The starting design is a 63-residue helical minibinder aimed at a ParB/Sulfiredoxin domain-containing protein from Pseudonocardiaceae.

Target: MVDRVDALIEHATGIFNAPNSVVDRDKYAALMSDMAERGWQGPPLLVDGENAFTGSHRIAAVSDLWNRERITVEIPYVQVADLCAEFDIDFDALVEDWVAGSGDMLDLSDRLTELLPAEVVAYLGMDLH

Starting binder: SRERRFRRQVRYIAEEINRRLAGDPKKRDDLMRLLARVAATDANEAGFPNLGWVMWAVERLSR

The predicted pose of the binder on its target:
């Protein structure tokens, strides 16, 4: 399962829109320092176009490293459409049901994780929201 | 002001929902309800990213 997700990973040096604001300043400072030394660590982002469902602290760190240090960090990501196609998930139907119900962004992520294999959820860091 | 910009964005998205989903009353009503929930959120900075997600949903459902 993980090998199939790994095959979907793309890389970009562009900007993704983060799902949330950065709120944990101690976690953020450690992340930024580590990223400056080792580049992107952790799971790829899950995205739809330029909008990320995950990775708010890492997206902010990439931006700050460029703006403050001129350090370029490549961002690994997986398009949600590609992920859903790989696992036979009708993402458009999922979005329709989500809009009809709660419309909470965290709920959309939870709905998607219920349809994916547990090892894929763990690999993408989706269970660490 | 920030409040004025937020209300302008809410109005813009409402107009887009009515325009793009005129032919699909269920989706239009669902999206308007979503917009209303987001517009009722505290007017601090949290509201602007959520408006972006509403517009994202509009575009997805109106393809």
């Amino acid at each position: 399962m993980v090998d199939r997700v790994d095959a979907l990973i793309e890389h970009a040096t562009g900007i993704f829109n983060a799902p949330n604001s950065v709120v944990d300043r101690d976690k953020y400072a450690a992340l930024m320092s580590d990223m400056a030394e080792r580049g992107w660590q952790g799971p790829p982002l899950l995205v739809d176009g330029e909008n990320a469902f995950t990775g708010s602290h890492r997206i902010a760190a990439v931006s700050d490293l460029w703006n403050r240090e001129r350090i370029t960090v490549e961002i690994p990501y997986v398009q949600v459409a590609d992920l859903c196609a790989e696992f036979d998930i009708d993402f458009d139907a999922l979005v329709e049901d989500w809009v009809a119900g709660s419309g909470d962004m965290l709920d959309l992520s939870d709905r998607l994780t219920e349809l994916l294999p547990a090892e894929v959820v763990a690999y993408l860091g989706m269970d660490l929201h | 002001s920030r409040e004025r910009r937020f209300r302008r964005q809410v109005r813009y998205i409402a107009e887009e929902i009515n325009r793009r989903l005129a032919g699909d009353p269920k989706k239009r009503d669902d999206l308007m309800r979503l917009l209303a929930r987001v517009a009722a959120t505290d007017a601090n900075e949290a509201g602007f990213p959520n408006l972006g997600w509403v517009m994202w949903a509009v575009e997805r459902l109106s393809r």

Every structure and outcome here is computed by a prediction model, with nothing measured at the bench.

The binder's second helix lays K27, D30, L31, L34 and R37 along the target stretch from E96 to G103. Its third helix sets W53 and W56 against a largely hydrophobic target patch around F53, F91 and M105, followed by R60 and L61. This design is the first baseline, the best so far, against which each variant is judged.

We begin with L31V+L61N. Binder L31 rests on target V99, and L61 on target V95, E96 and V99. With these replacements, predicted binding weakens sharply, and no reliable pose emerges. Shortening one leucine and making the other polar probably strips hydrophobic cover from the target's valines.

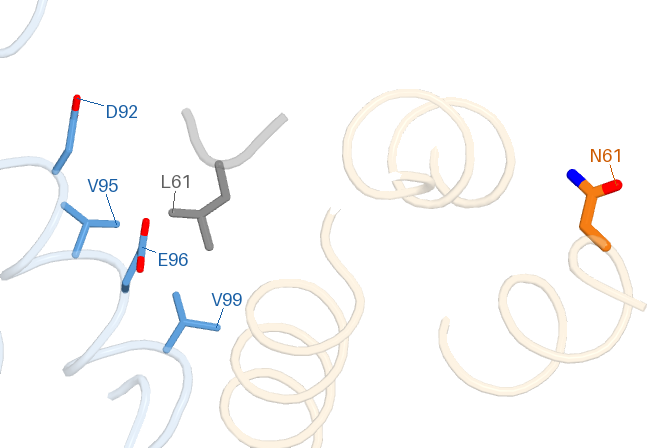
L61N near target V95, E96 and V99, with the variant overlaid on the earlier pose; old side chains are gray, new ones orange and target residues blue. Throughout, dashed lines are the polar contacts of just the one model drawn; only those that persist from model to model count as bonds in the text.

In R37L+R60N+L61H, binder R37 starts out hydrogen-bonded to the backbone of target G101 and S102, R60 forms salt bridges with target D48 and D92, and L61 covers the valines. My guess, from the prediction, is that this set greatly weakens binding. The model cannot place the binder with confidence, plausibly because polar anchors and hydrophobic packing go together.

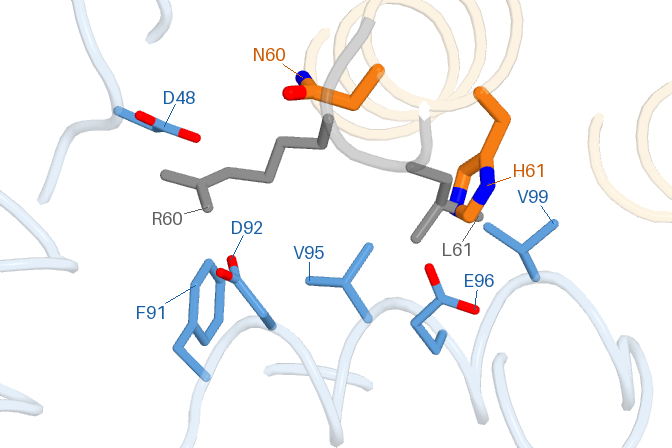
L61H and R60N near target D48, F91, D92 and V95.

N18D+P49R+G52R changes binder positions that have no stable target contact. The modelled affinity rises. R49 hydrogen-bonds to target S21 and the P19 backbone, while R52 lies against target N17 and bonds to the A18 backbone. D18 makes no lasting contact. The long arginines seem to recruit an unused target loop, though replacing proline and glycine may also steady the helix. This becomes the baseline.

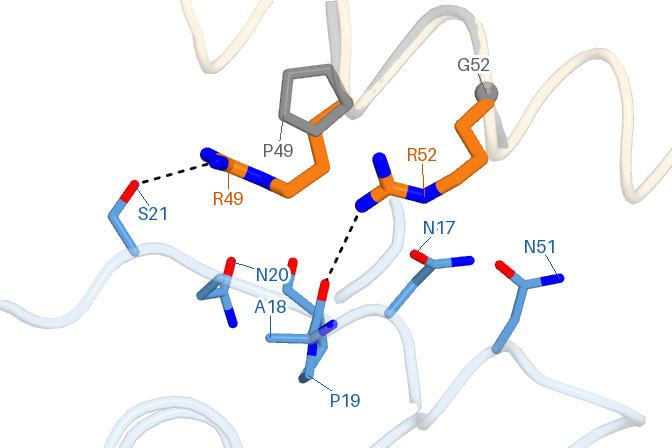
P49R and G52R beside target residues N17 to S21.

R52L+R60L replaces the binder arginines that reach target N17 and A18 and pair with target D48 and D92. With leucine at both, predicted binding drops steeply. L52 loses hold of the loop, and L60 still touches target F91 and V95 but cannot form salt bridges. Hydrophobic bulk alone appears to be a poor substitute.

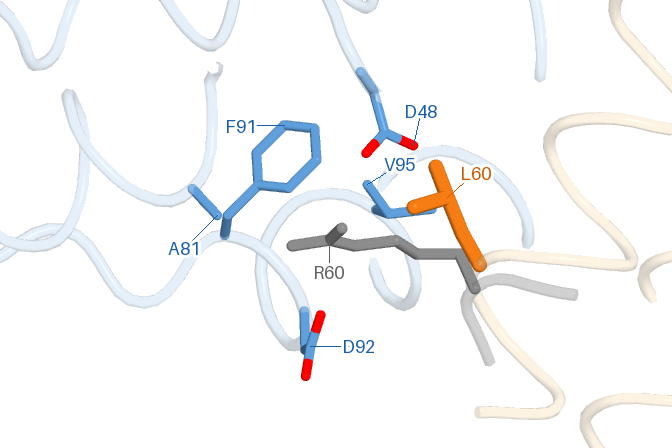
R60L among target D48, F91, D92 and V95.

D30A+R49I+R52P alters binder D30, which sits against target V99 and A100, and both arginines on the target's N17–S21 loop. I expect much weaker binding from this prediction. A30 and I49 only graze the target, and P52 has no stable contact. Proline may also distort the third helix.

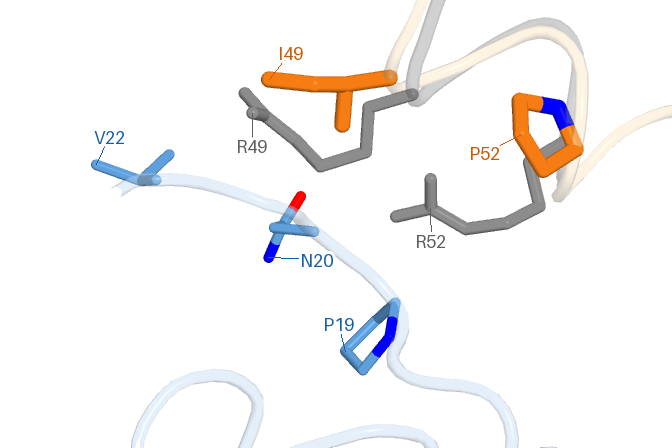
R49I and R52P near target P19, N20 and V22, with the old binder overlaid on the new pose.

R37L+R52N+A57V changes the binder arginines bonded to the backbone of target S102 and A18, plus A57, which brushes target W98 and V99. The computed affinity falls a long way, and no convincing pose remains. Leucine cannot make the side-chain hydrogen bond, asparagine has less reach, and valine may crowd a tight spot, but these effects cannot be separated.

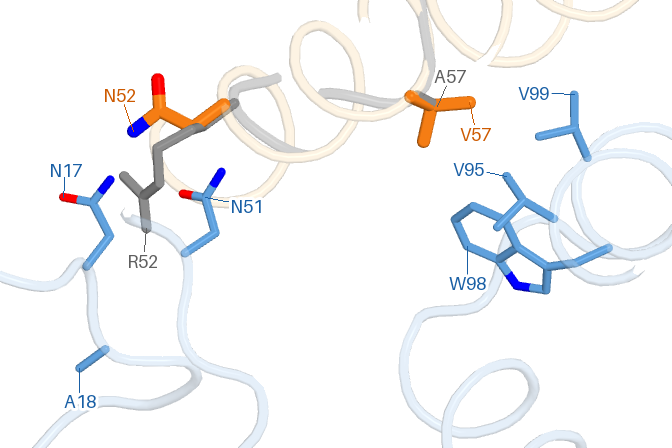
A57V and R52N near target N17, A18, W98 and V99.

D30A+A46D+R52G trims the binder side chains on target V99 and A100 and on N17 and A18, and puts a charge at A46, which has no regular partner. With this combination, predicted binding weakens. D46 gains a hydrogen bond to target S21, but A30 hardly reaches the target and G52 loses the loop. The losses presumably outweigh the new bond.

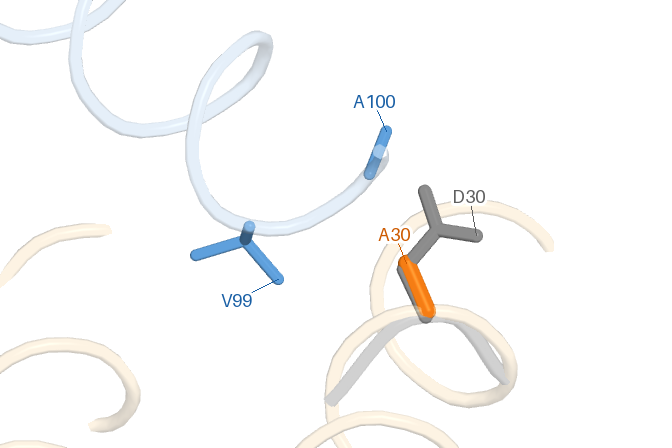
D30A beside target V99 and A100.

R7E+R49I+R52K reverses the charge of binder R7, which has no steady target contact, and again changes the arginines on the N17–S21 loop. My reading of the model is that binding stays about the same. K52 keeps the bond to the target's A18 backbone, I49 leans on target N20, and binder E45 now meets target S21. A long, positive side chain at 52 may be enough to hold the loop. The baseline stays.

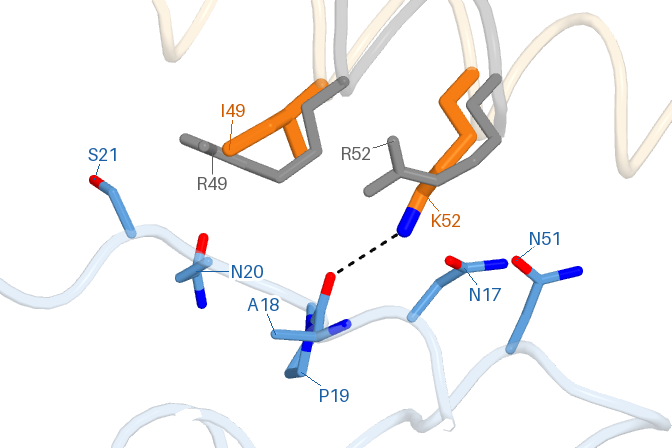
R49I and R52K along target residues N17 to S21.

W53M+W56K replaces the binder's tryptophans. W53 touches target N51, A52, F53 and M105, while W56 bonds to target D48 and nestles among F53, F91, V95 and L108. The predicted affinity falls. M53 is left touching target W98, and K56 only D48. Slender, flexible side chains probably cannot cover this patch as broad rings do.

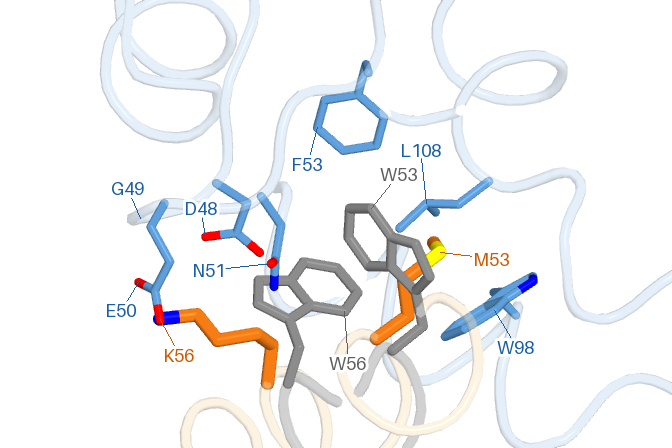
W56K and W53M near target D48, F53, W98 and L108.

In D24N+L34R+A46D, only binder L34 has steady contacts beforehand, with target W98, V99 and G103. With these replacements, predicted binding improves. R34 still lies against target W98 and V99, and adds hydrogen bonds to their backbone and that of G101 and G103. D46 skims target S21, and N24 has no stable partner. Arginine likely suits this spot because its stem packs while its tip meets carbonyls exposed at the end of a target helix. All three replacements enter the baseline.

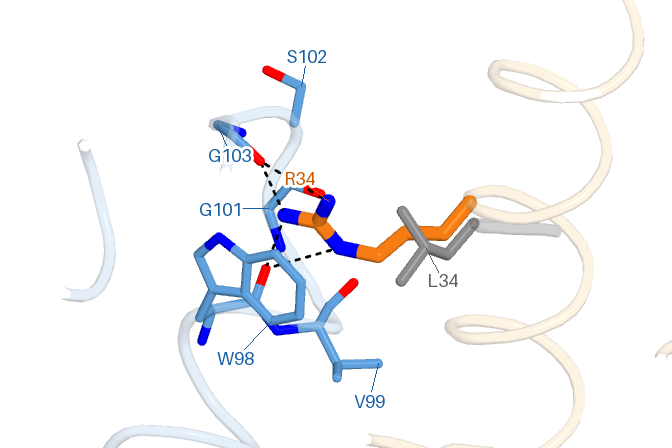
L34R beside target W98, V99, G101 and G103.

K27F+E45R+W56E affects binder K27, salt-bridged to target E96, E45, which grazes target S21, and W56 in the hydrophobic patch. My guess is that binding is far weaker, as the model ranks it much lower and finds no dependable pose. Glutamate at 56 would put a negative charge among nonpolar residues and beside target D48, and phenylalanine at 27 cannot keep the salt bridge.

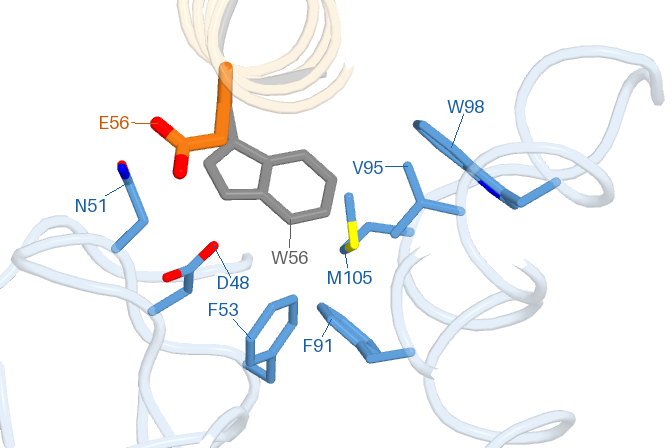
W56E near target D48, F53, F91 and M105, with the variant overlaid on the earlier pose.

K27R+R49I changes the binder lysine paired with target E96 and the arginine now resting on target P19 and N20. The modelled affinity rises. R27 preserves the salt bridge, I49 sits against target N20 and S21, binder E45 packs against S21, and binder W53 gains a bond to the target's P19 backbone. A compact side chain at 49 may let the loop settle closer, although earlier variants with I49 brought no gain and R27 could contribute. This is the new baseline.

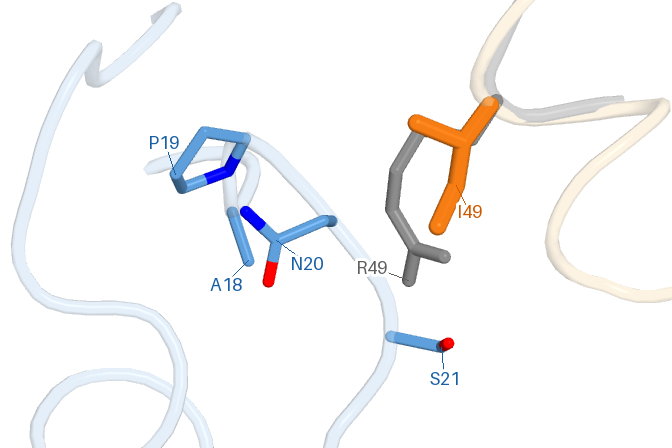
R49I beside target A18, P19, N20 and S21.

R34L+D46S replaces binder R34, with its backbone bonds around target W98–G103, and D46, now hydrogen-bonded to target S21. With this pair, predicted binding weakens. L34 touches target V99 and G103 without those bonds, and S46 scarcely reaches S21. Either loss could matter.

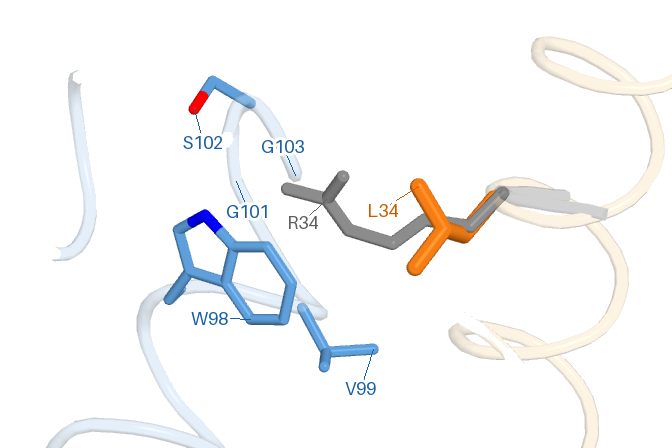
R34L near target W98, V99, G101 and G103.

D30S+R34L removes the same binder arginine and shortens D30, which lies on target V99 and A100. Here too I expect weaker binding from the model's result. S30 keeps only target V99, and L34 packs but makes no hydrogen bonds. Two setbacks sharing R34L suggest that the arginine's bonds matter, though neither isolates it.

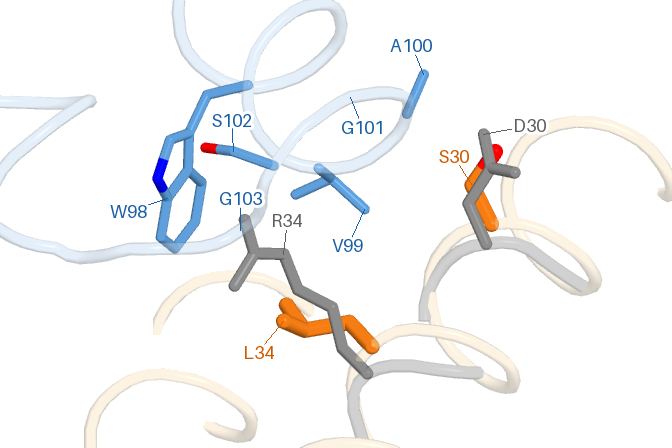
R34L and D30S along target residues W98 to G103.

R37L+D46N+R60N changes binder residues that bond to the target's G101 backbone, to S21, and to D48 and D92, respectively. The computed affinity plunges, leaving no trustworthy pose. As in the other variants lacking R60, the loss of its salt bridges is a plausible cause, but R37L also keeps appearing in heavy losses.

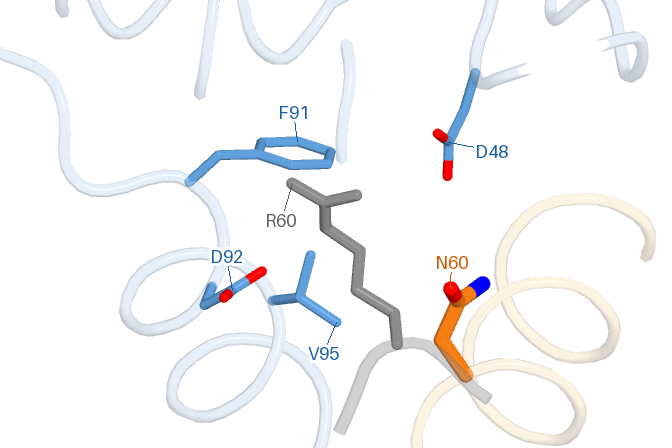
R60N near target D48, F91, D92 and V95.

D30A+L31N+N44S alters binder D30 and L31, both on target V99, and N44, a loop residue with no steady contact. With these replacements, predicted binding weakens greatly. A30 and N31 only brush V99, and binder R34 loses its bonds to the backbone of target W98 and V99. Packing around this valine may help hold the arginine in place.

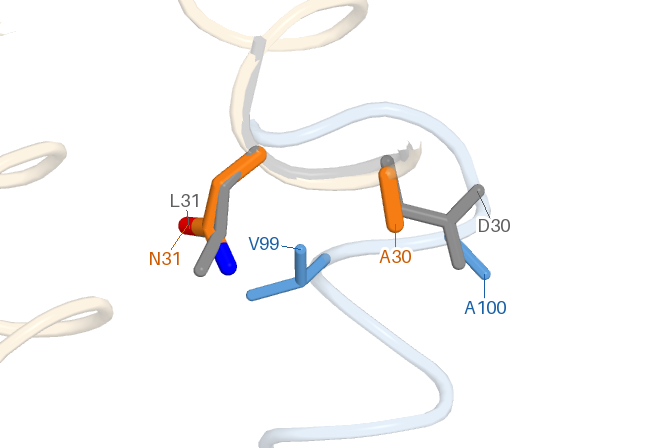
D30A and L31N beside target V99 and A100.

The best design overall carries N18D+D24N+K27R+L34R+A46D+P49I+G52R. It is predicted to bind far better than the start, with a confidently modelled interface.

Final binder: SRERRFRRQVRYIAEEIDRRLAGNPKRRDDLMRRLARVAATDANEDGFINLRWVMWAVERLSR

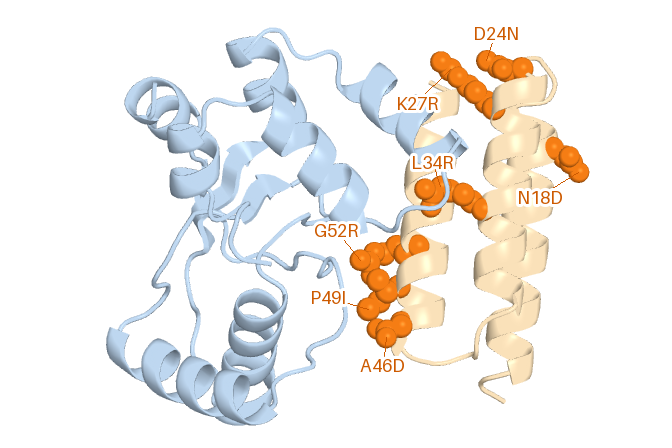
The final complex, with the target pale blue, the binder pale orange and side chains that differ from the start as orange spheres.

What the predictions favor is a hydrophobic center ringed by long polar side chains, with the caveat that no replacement was tried alone. In the center, the binder keeps large aromatics at 53 and 56 for the patch around target F53, F91 and M105, and leucines at 31 and 61 over target V99 and V95, with D30 alongside.

Around the edge, the predictions favor a positive charge at binder 27 for target E96, arginine at 60 for target D48 and D92, and arginines at 34 and 37 for the exposed backbone from W98 to G103. The target's N17–S21 loop is best served by arginine or perhaps lysine at binder 52, isoleucine at 49, and aspartate at 46 within reach of S21. The changes to avoid are charges in place of W56, smaller or polar residues in place of those leucines, a shortened D30, and leucine or short side chains where an arginine bonds to the target's acids or, at 34, 37 and 52, to its backbone.